Fitting a nanobody to Cellulomonas FtsQ/DivIB

A glutamate stands out among the leucines of a helix in our target, the cell division protein FtsQ/DivIB from Cellulomonas. All structures and binding effects here are model predictions, and experiments might show otherwise.

Target sequence: EGVQVGRADAPPDGLPAVDVPVGDERTLTAVLRVLEQLPPDLLGQVQSVAARTQDTVTMQLRDGPQVDWGSADETPLKVAVLGALRAAPEAAGASVLDVSAPRMPITR

Starting nanobody: QVQLVESGGGLVQAGGSLRLSCVVSGSDLSGFMMGWYRQAPGKQRELVAAILRTGRKLYVDSVKGRFTISKDNAKKTVYLQMNSLKPEDTADYFCNLRRRDDGPQDVWGQGTQVTVSS

Modelled complex:
């Protein structure tokens, strides 16, 4: 059970697409560490995860903003900050939520 | 010592199906991330599908909806069901067992060849 998600005409199964440079084991490891720590509800909203390096993980949320995650470090805090940003009316129109420095998040 | 033995590869026509098996000896499956990778001639090895330690599954975009990863803890076996096969799926397929967060030492099998003809 691992169907493509992110289409409006089908319910998602909660499994994101992953885009990491072929052969880059350090970057793949960072992405996997992030995905293992996401709560099920958040993981279900992730359409795709990409990373060019182990420090530049990004996520595209289904029908939502891009999230700049950075590294796998402090992922539980980043989850909490993301939740707060998504609940904040001030951030509702942002196309990018940057939680890579979770104590100083940025919306754009 | 932990060993992984893949089987189930072969030659199949486009649109066909195969089921790969990976039998693990020397350990049970608990506490590990299990994955299938593939390597086509002249290319680097790439992730195909994984079962995270939490039981959650993930797939690369090119195989979503066609491939299914699963495991049987009692048989110490990881499976990859491959449906709607395409010639671009032709590759050696490798099973991988990855330790939690403390080991750079992944365990790899020797691989099983899948060839999809048109």
């Amino acid at each position: 059970e691992g169907v493509q998600v992110g289409r409006a005409d089908a319910p998602p199964d909660g499994l994101p697409a992953v885009d990491v440079p072929v052969g880059d084991e350090r970057t793949l490891t960072a992405v996997l560490r992030v995905l293992e720590q996401l709560p099920p509800d958040l993981l279900g909203q992730v359409q795709s995860v990409a990373a060019r390096t182990q420090d530049t993980v990004t996520m595209q949320l289904r029908d939502g903003p891009q999230v700049d995650w950075g590294s796998a470090d402090e992922t539980p805090l980043k989850v909490a900050v993301l939740g707060a940003l998504r609940a904040a009316p001030e951030a509702a129109g942002a196309s990018v939520l940057d939680v890579s420095a979770p104590r100083m998040p940025i919306t754009r | 010592q932990v060993q992984l033995v893949e089987s189930g590869g072969g030659l199949v026509q486009a649109g066909g199906s195969l089921r790969l098996s990976c039998v693990v000896s020397g350990s049970d499956l608990s506490g590990f991330m299990m994955g299938w990778y593939r390597q086509a001639p002249g290319k680097q090895r790439e992730l195909v599908a994984a079962i995270l330690r939490t039981g959650r599954k993930l797939y690369v975009d090119s195989v979503k909806g066609r491939f299914t990863i699963s495991k049987d803890n009692a048989k110490k076996t990881v499976y990859l069901q491959m449906n709607s096969l395409k010639p671009e799926d032709t590759a050696d397929y490798f099973c991988n067992l990855r330790r939690r967060d403390d080991g750079p030492q992944d365990v790899w099998g020797q691989g099983t060849q899948v060839t999809v003809s048109s």

Numbering runs sequentially along each chain, not by an antibody scheme. Each step mutates the current lead, the best design so far, beginning with the starting nanobody.

Step 1. In which direction does L58K, in the binder's CDR2, shift affinity?

Result: Downward; predicted affinity drops. Neither version has a reliable placement on the target, so contacts cannot explain the loss. The mutation is discarded.

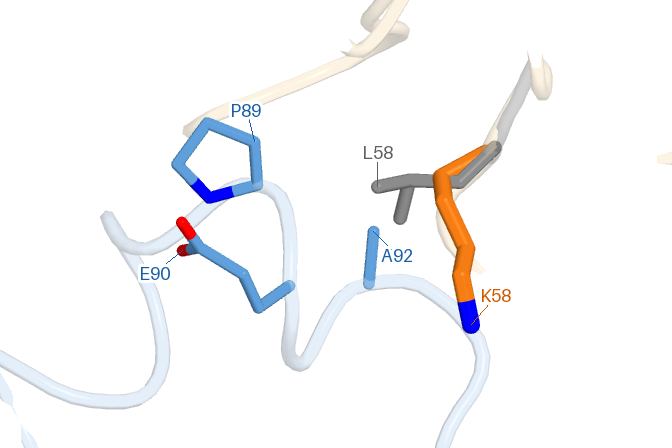
L58K with the old binder laid onto the new pose, showing the old side chain in gray, the new in orange, and target P89, E90 and A92 in blue. Here and below, any dashes link polar atoms that lie close in one sampled model; some don't hold up in repeat predictions, and the text doesn't count them.

Step 2. What is the net effect of M33G in CDR1 with R53I in CDR2?

Result: A net loss in predicted binding. The pose remains uncertain, and the two effects cannot be separated. Neither mutation is kept.

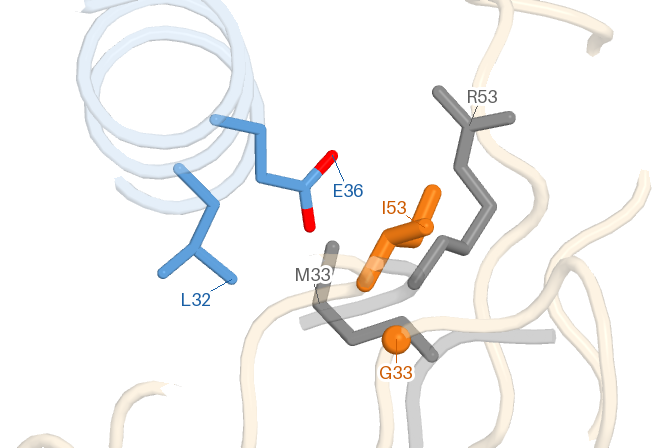
M33G and R53I, with target L32 and E36.

Step 3. What consequence do L58K and Y59L, both in CDR2, have for binding?

Result: Modelled binding weakens. Again there is no dependable interface to interpret, and the starting nanobody remains the current lead.

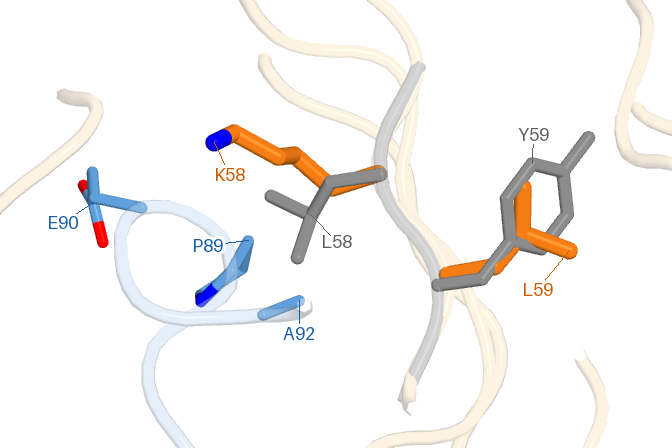
L58K and Y59L, the old binder laid onto the new pose, with target P89, E90 and A92.

Step 4. Evaluate R56F in CDR2: better binder, worse binder, or equivalent?

Result: A better binder, by prediction. A credible pose emerges, with binder F56 resting against target L43. An aromatic ring probably suits this nonpolar spot better than charged arginine. R56F is carried forward.

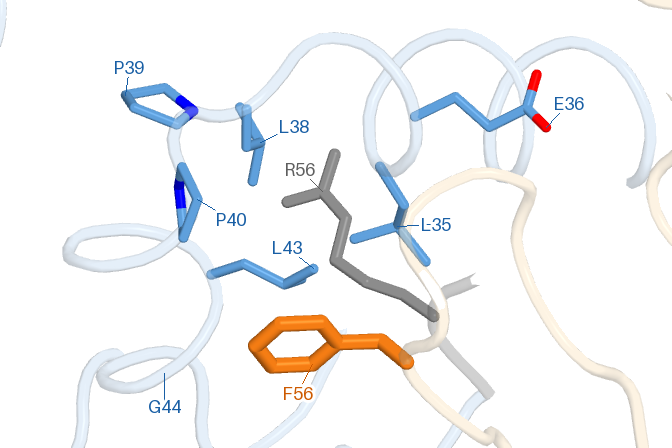
R56F, with target residues including L35, P40 and L43.

Step 5. Is M33K in CDR1, with T54W and F56I in CDR2, an upgrade or a downgrade?

Result: A large predicted downgrade. In the current lead, M33 lies against target L32 and E36, while T54 grazes target L43 and F56 presses on it. The variant has no reliable pose and is dropped; this step alone cannot apportion the blame.

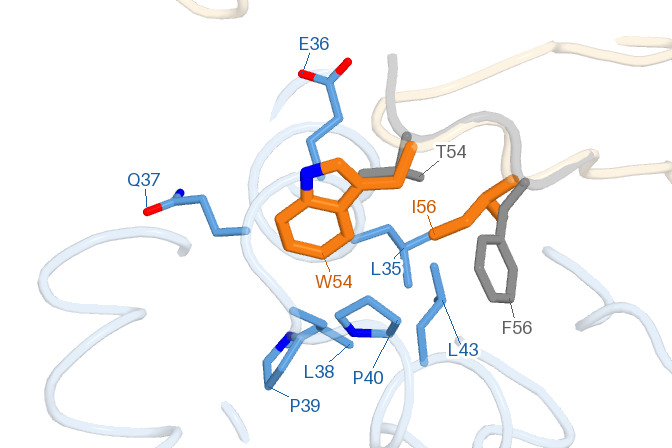
T54W and F56I, the variant laid onto the earlier pose, with target residues including L35, E36 and L43.

Step 6. Which way does F56I alone move affinity?

Result: Sharply downward, in the model. Binder F56 leans on target L43, but with isoleucine the whole pose becomes uncertain. Hydrophobicity alone seems insufficient, and the ring's reach or flat shape probably matters. F56 stays.

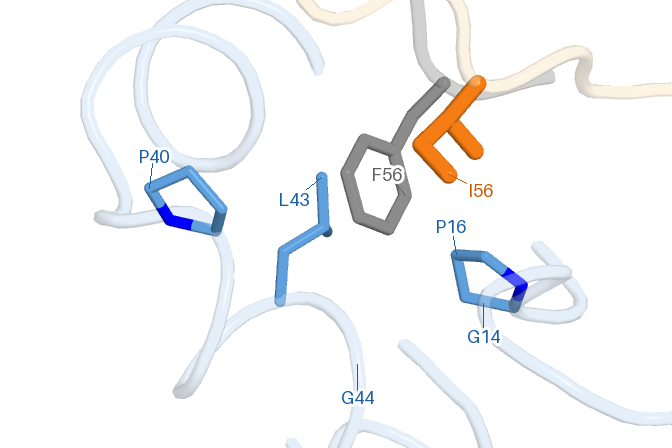
F56I, with target residues including P16, P40 and L43.

Step 7. What is the net effect of R53N, K57L and Y59L in CDR2?

Result: A large net loss in computed binding. Beforehand, binder R53 brushes target E36, and binder K57 and Y59 lie against target L15. Afterwards no dependable pose remains. No single mutation can be blamed, and all are discarded.

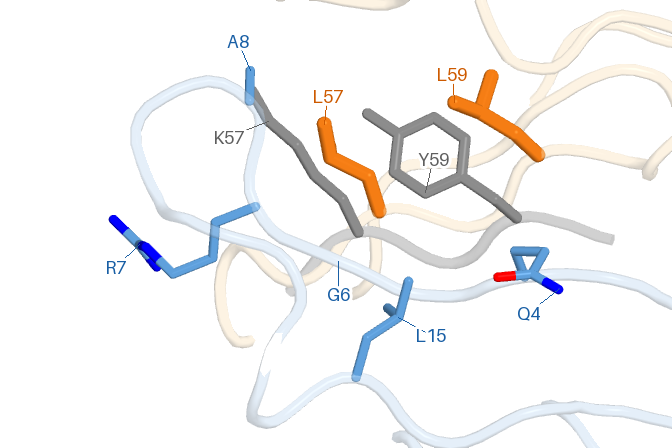
K57L and Y59L, with target residues including R7, A8 and L15.

Step 8. What does M33I in CDR1 do to binding?

Result: Predicted binding becomes much stronger. Isoleucine meets target L32 and E36 just as methionine does, but the pose shifts and binder R53 gains a salt bridge to E36. The shorter, branched side chain may let the binder seat more favorably. M33I joins the current lead.

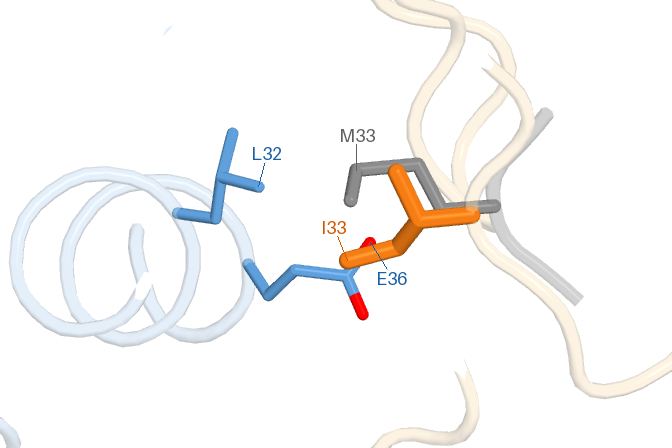
M33I, with target L32 and E36.

Step 9. Does R53L in CDR2 give a better, worse or equivalent binder?

Result: A far worse binder, as modelled. Binder R53 engages target E36 through packing, a salt bridge and a hydrogen bond involving backbone. Leucine cannot pair with that charge, which may explain why the pose becomes unreliable in this design. The mutation is rejected.

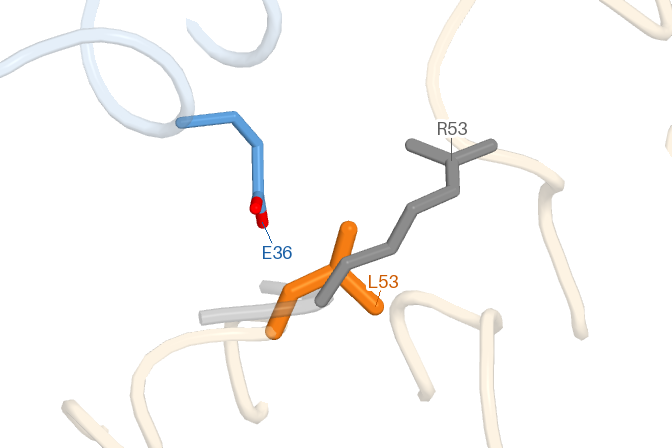
R53L, with target E36.

Step 10. Is K57V in CDR2 with D106N in CDR3 an upgrade or a downgrade?

Result: A steep predicted downgrade. Binder position 57 trades a faint contact with target P16 for packing against L15, and D106N removes a negative charge near target E25. Both look reasonable, yet binder Y59 loses its backbone hydrogen bond to target P16, which may outweigh them. Neither mutation is kept.

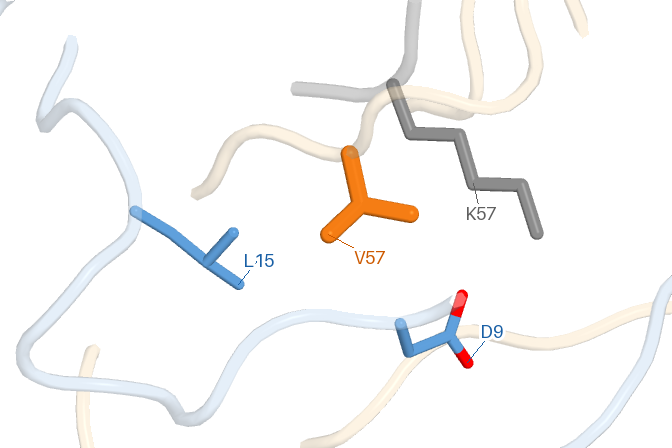
K57V, with target D9 and L15.

Step 11. In which direction do L52F and R53K in CDR2, with D101G in CDR3, shift affinity?

Result: Upward; predicted affinity rises. Where binder L52 meets only target L35, F52 also covers L32 and E36. Binder G101 skims target T29, R33 and E36, whereas the aspartate has no lasting contact, and binder L58 gains target A17. K53 gives up the arginine's hold on target E36, so that salt bridge appears dispensable in this combination. All three mutations are kept, sharing the credit.

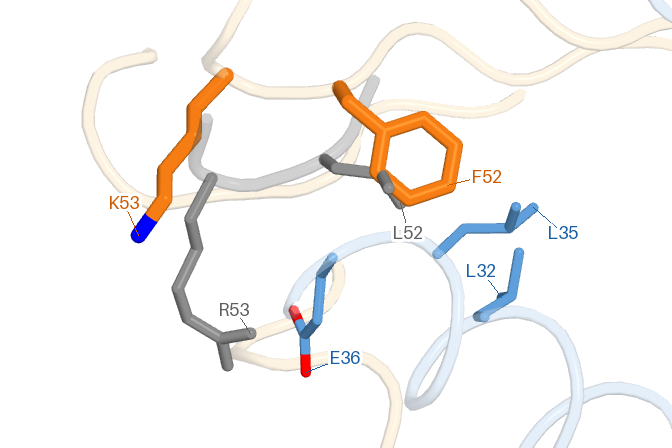
L52F and R53K, with target L32, L35 and E36.

Step 12. What is the net effect of R100F and P104E in CDR3?

Result: A net gain in expected binding. Binder R100 only grazes target R33 and E36, while F100 lies along the helix against T29, L32, R33 and E36. Binder L58 also picks up target V49. Position 104 makes no stable contact either way, so the ring is the likelier cause, though it is not tested alone. Both mutations are carried forward.

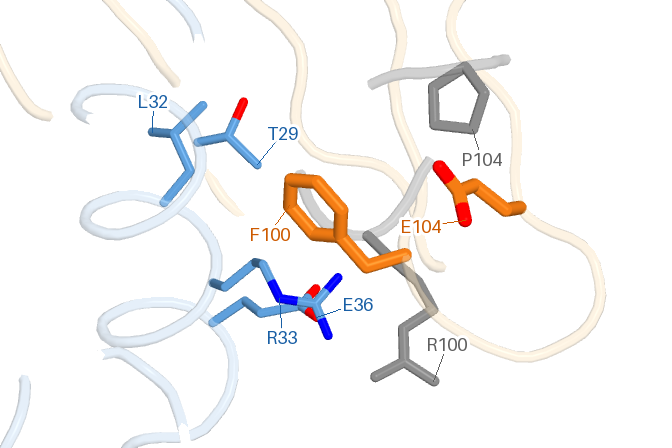
R100F and P104E, with target T29, L32, R33 and E36.

Step 13. What consequence does Y59F in CDR2 have?

Result: Essentially none; predicted binding is about the same. Packing against target L15 is lost, but the backbone hydrogen bonds to target P16 and V18 persist, suggesting that the hydroxyl contributes little. The current lead retains Y59.

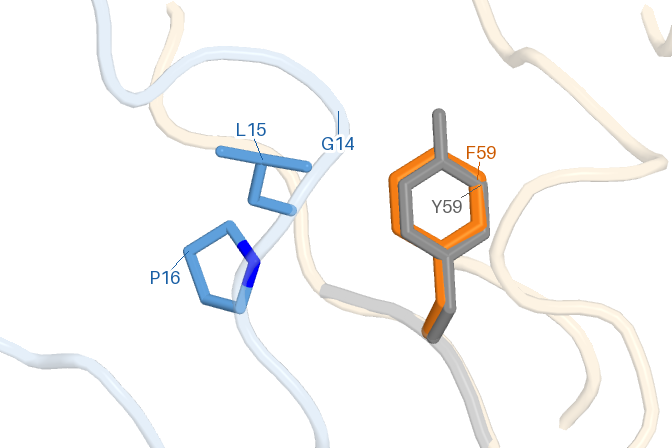
Y59F, with target G14, L15 and P16.

Step 14. Evaluate F100Y in CDR3: better, worse or equivalent?

Result: A worse binder, by prediction. Phenylalanine contacts target T29, L32, R33 and E36, but tyrosine keeps only E36. The added hydroxyl may be hard to accommodate against the helix. F100 stays.

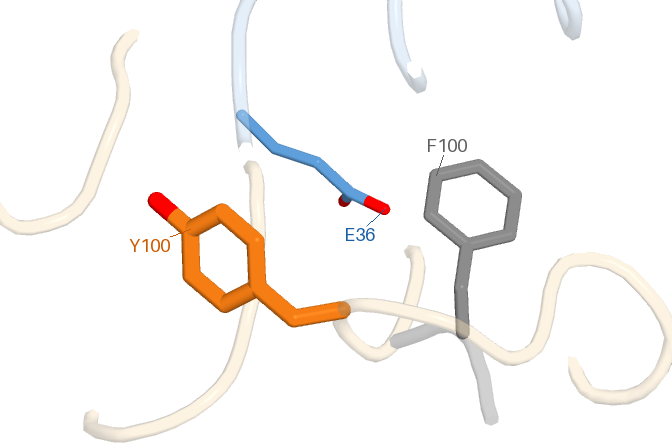
F100Y, the old binder laid onto the new pose, with target E36.

Step 15. Is F56T in CDR2 an upgrade or a downgrade?

Result: A large computed downgrade. Binder F56 now spans target P16, L43 and V46, whereas threonine reaches only L43. Binder L58 loses target V49, K64 loses target L15, and Y59 loses its backbone bond to target P16. A new salt bridge from binder R45 to target E25 does not compensate. As with isoleucine, a smaller side chain seems unable to anchor the loop, and F56 is retained.

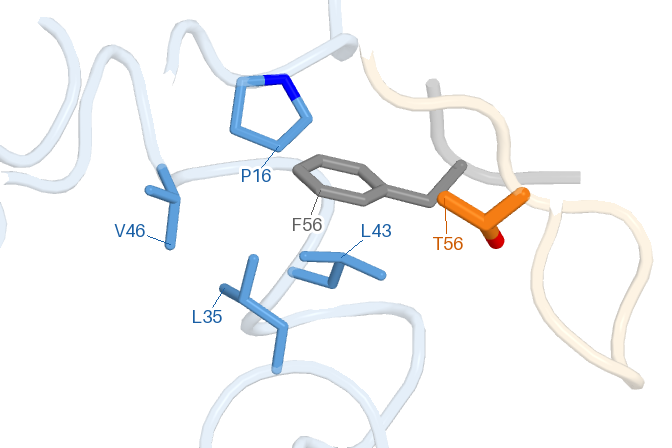
F56T, with target P16, L35, L43 and V46.

Step 16. Which way does L58Q in CDR2 move affinity?

Result: Far downward, in the model. Binder L58 nestles among target P16, A17, V18, L35 and V49, and with glutamine no reliable pose survives. Burying a polar amide among these nonpolar residues is probably costly. The mutation is discarded.

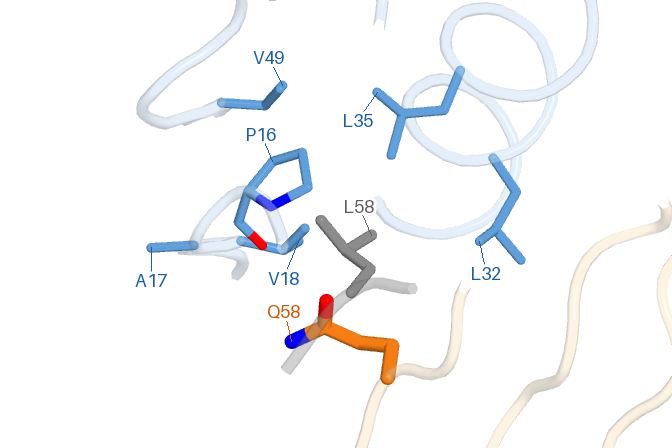
L58Q, with target P16, A17, V18, L32, L35 and V49.

The best design overall carries M33I, L52F, R53K, R56F, R100F, D101G and P104E. Its interface is modelled with confidence, and it is predicted to bind far better than the start.

Final sequence: QVQLVESGGGLVQAGGSLRLSCVVSGSDLSGFIMGWYRQAPGKQRELVAAIFKTGFKLYVDSVKGRFTISKDNAKKTVYLQMNSLKPEDTADYFCNLRRFGDGEQDVWGQGTQVTVSS

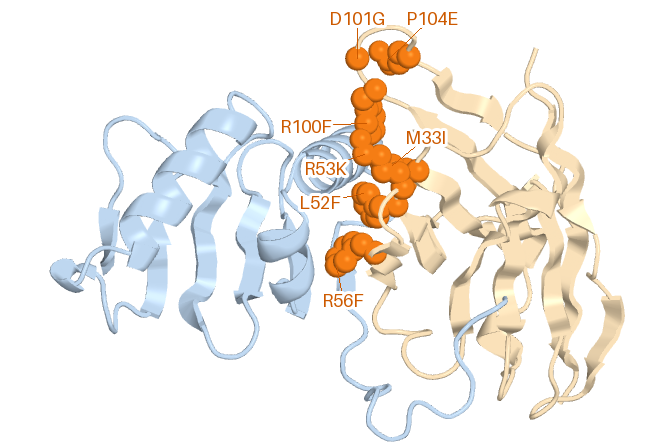
The final complex, with the target pale blue, the binder pale orange, and side chains that differ from the start as orange spheres.

Against this target, the predictions favor well-fitted nonpolar side chains. In the binder's CDR2, that means phenylalanine at 56 against target P16, L43 and V46, and leucine at 58 in the neighboring hydrophobic patch. Binder position 59 accepts tyrosine or phenylalanine while its backbone pairs with target P16 and V18.

Along the target helix bearing E36, they favor isoleucine at binder position 33 and phenylalanine at 100 and 52, the last tested only in combination. Binder R98 adds a salt bridge to target E25, and framework Y37 and L47 cover target L28, though no step tests these.

The predictions argue against shrinking binder residue 56, making 58 polar, adding a hydroxyl at 100, or disturbing the backbone pairing at 59. Every variant that removes the positive charge at binder position 53 also fares worse, although the lysine there holds no lasting contact with the target.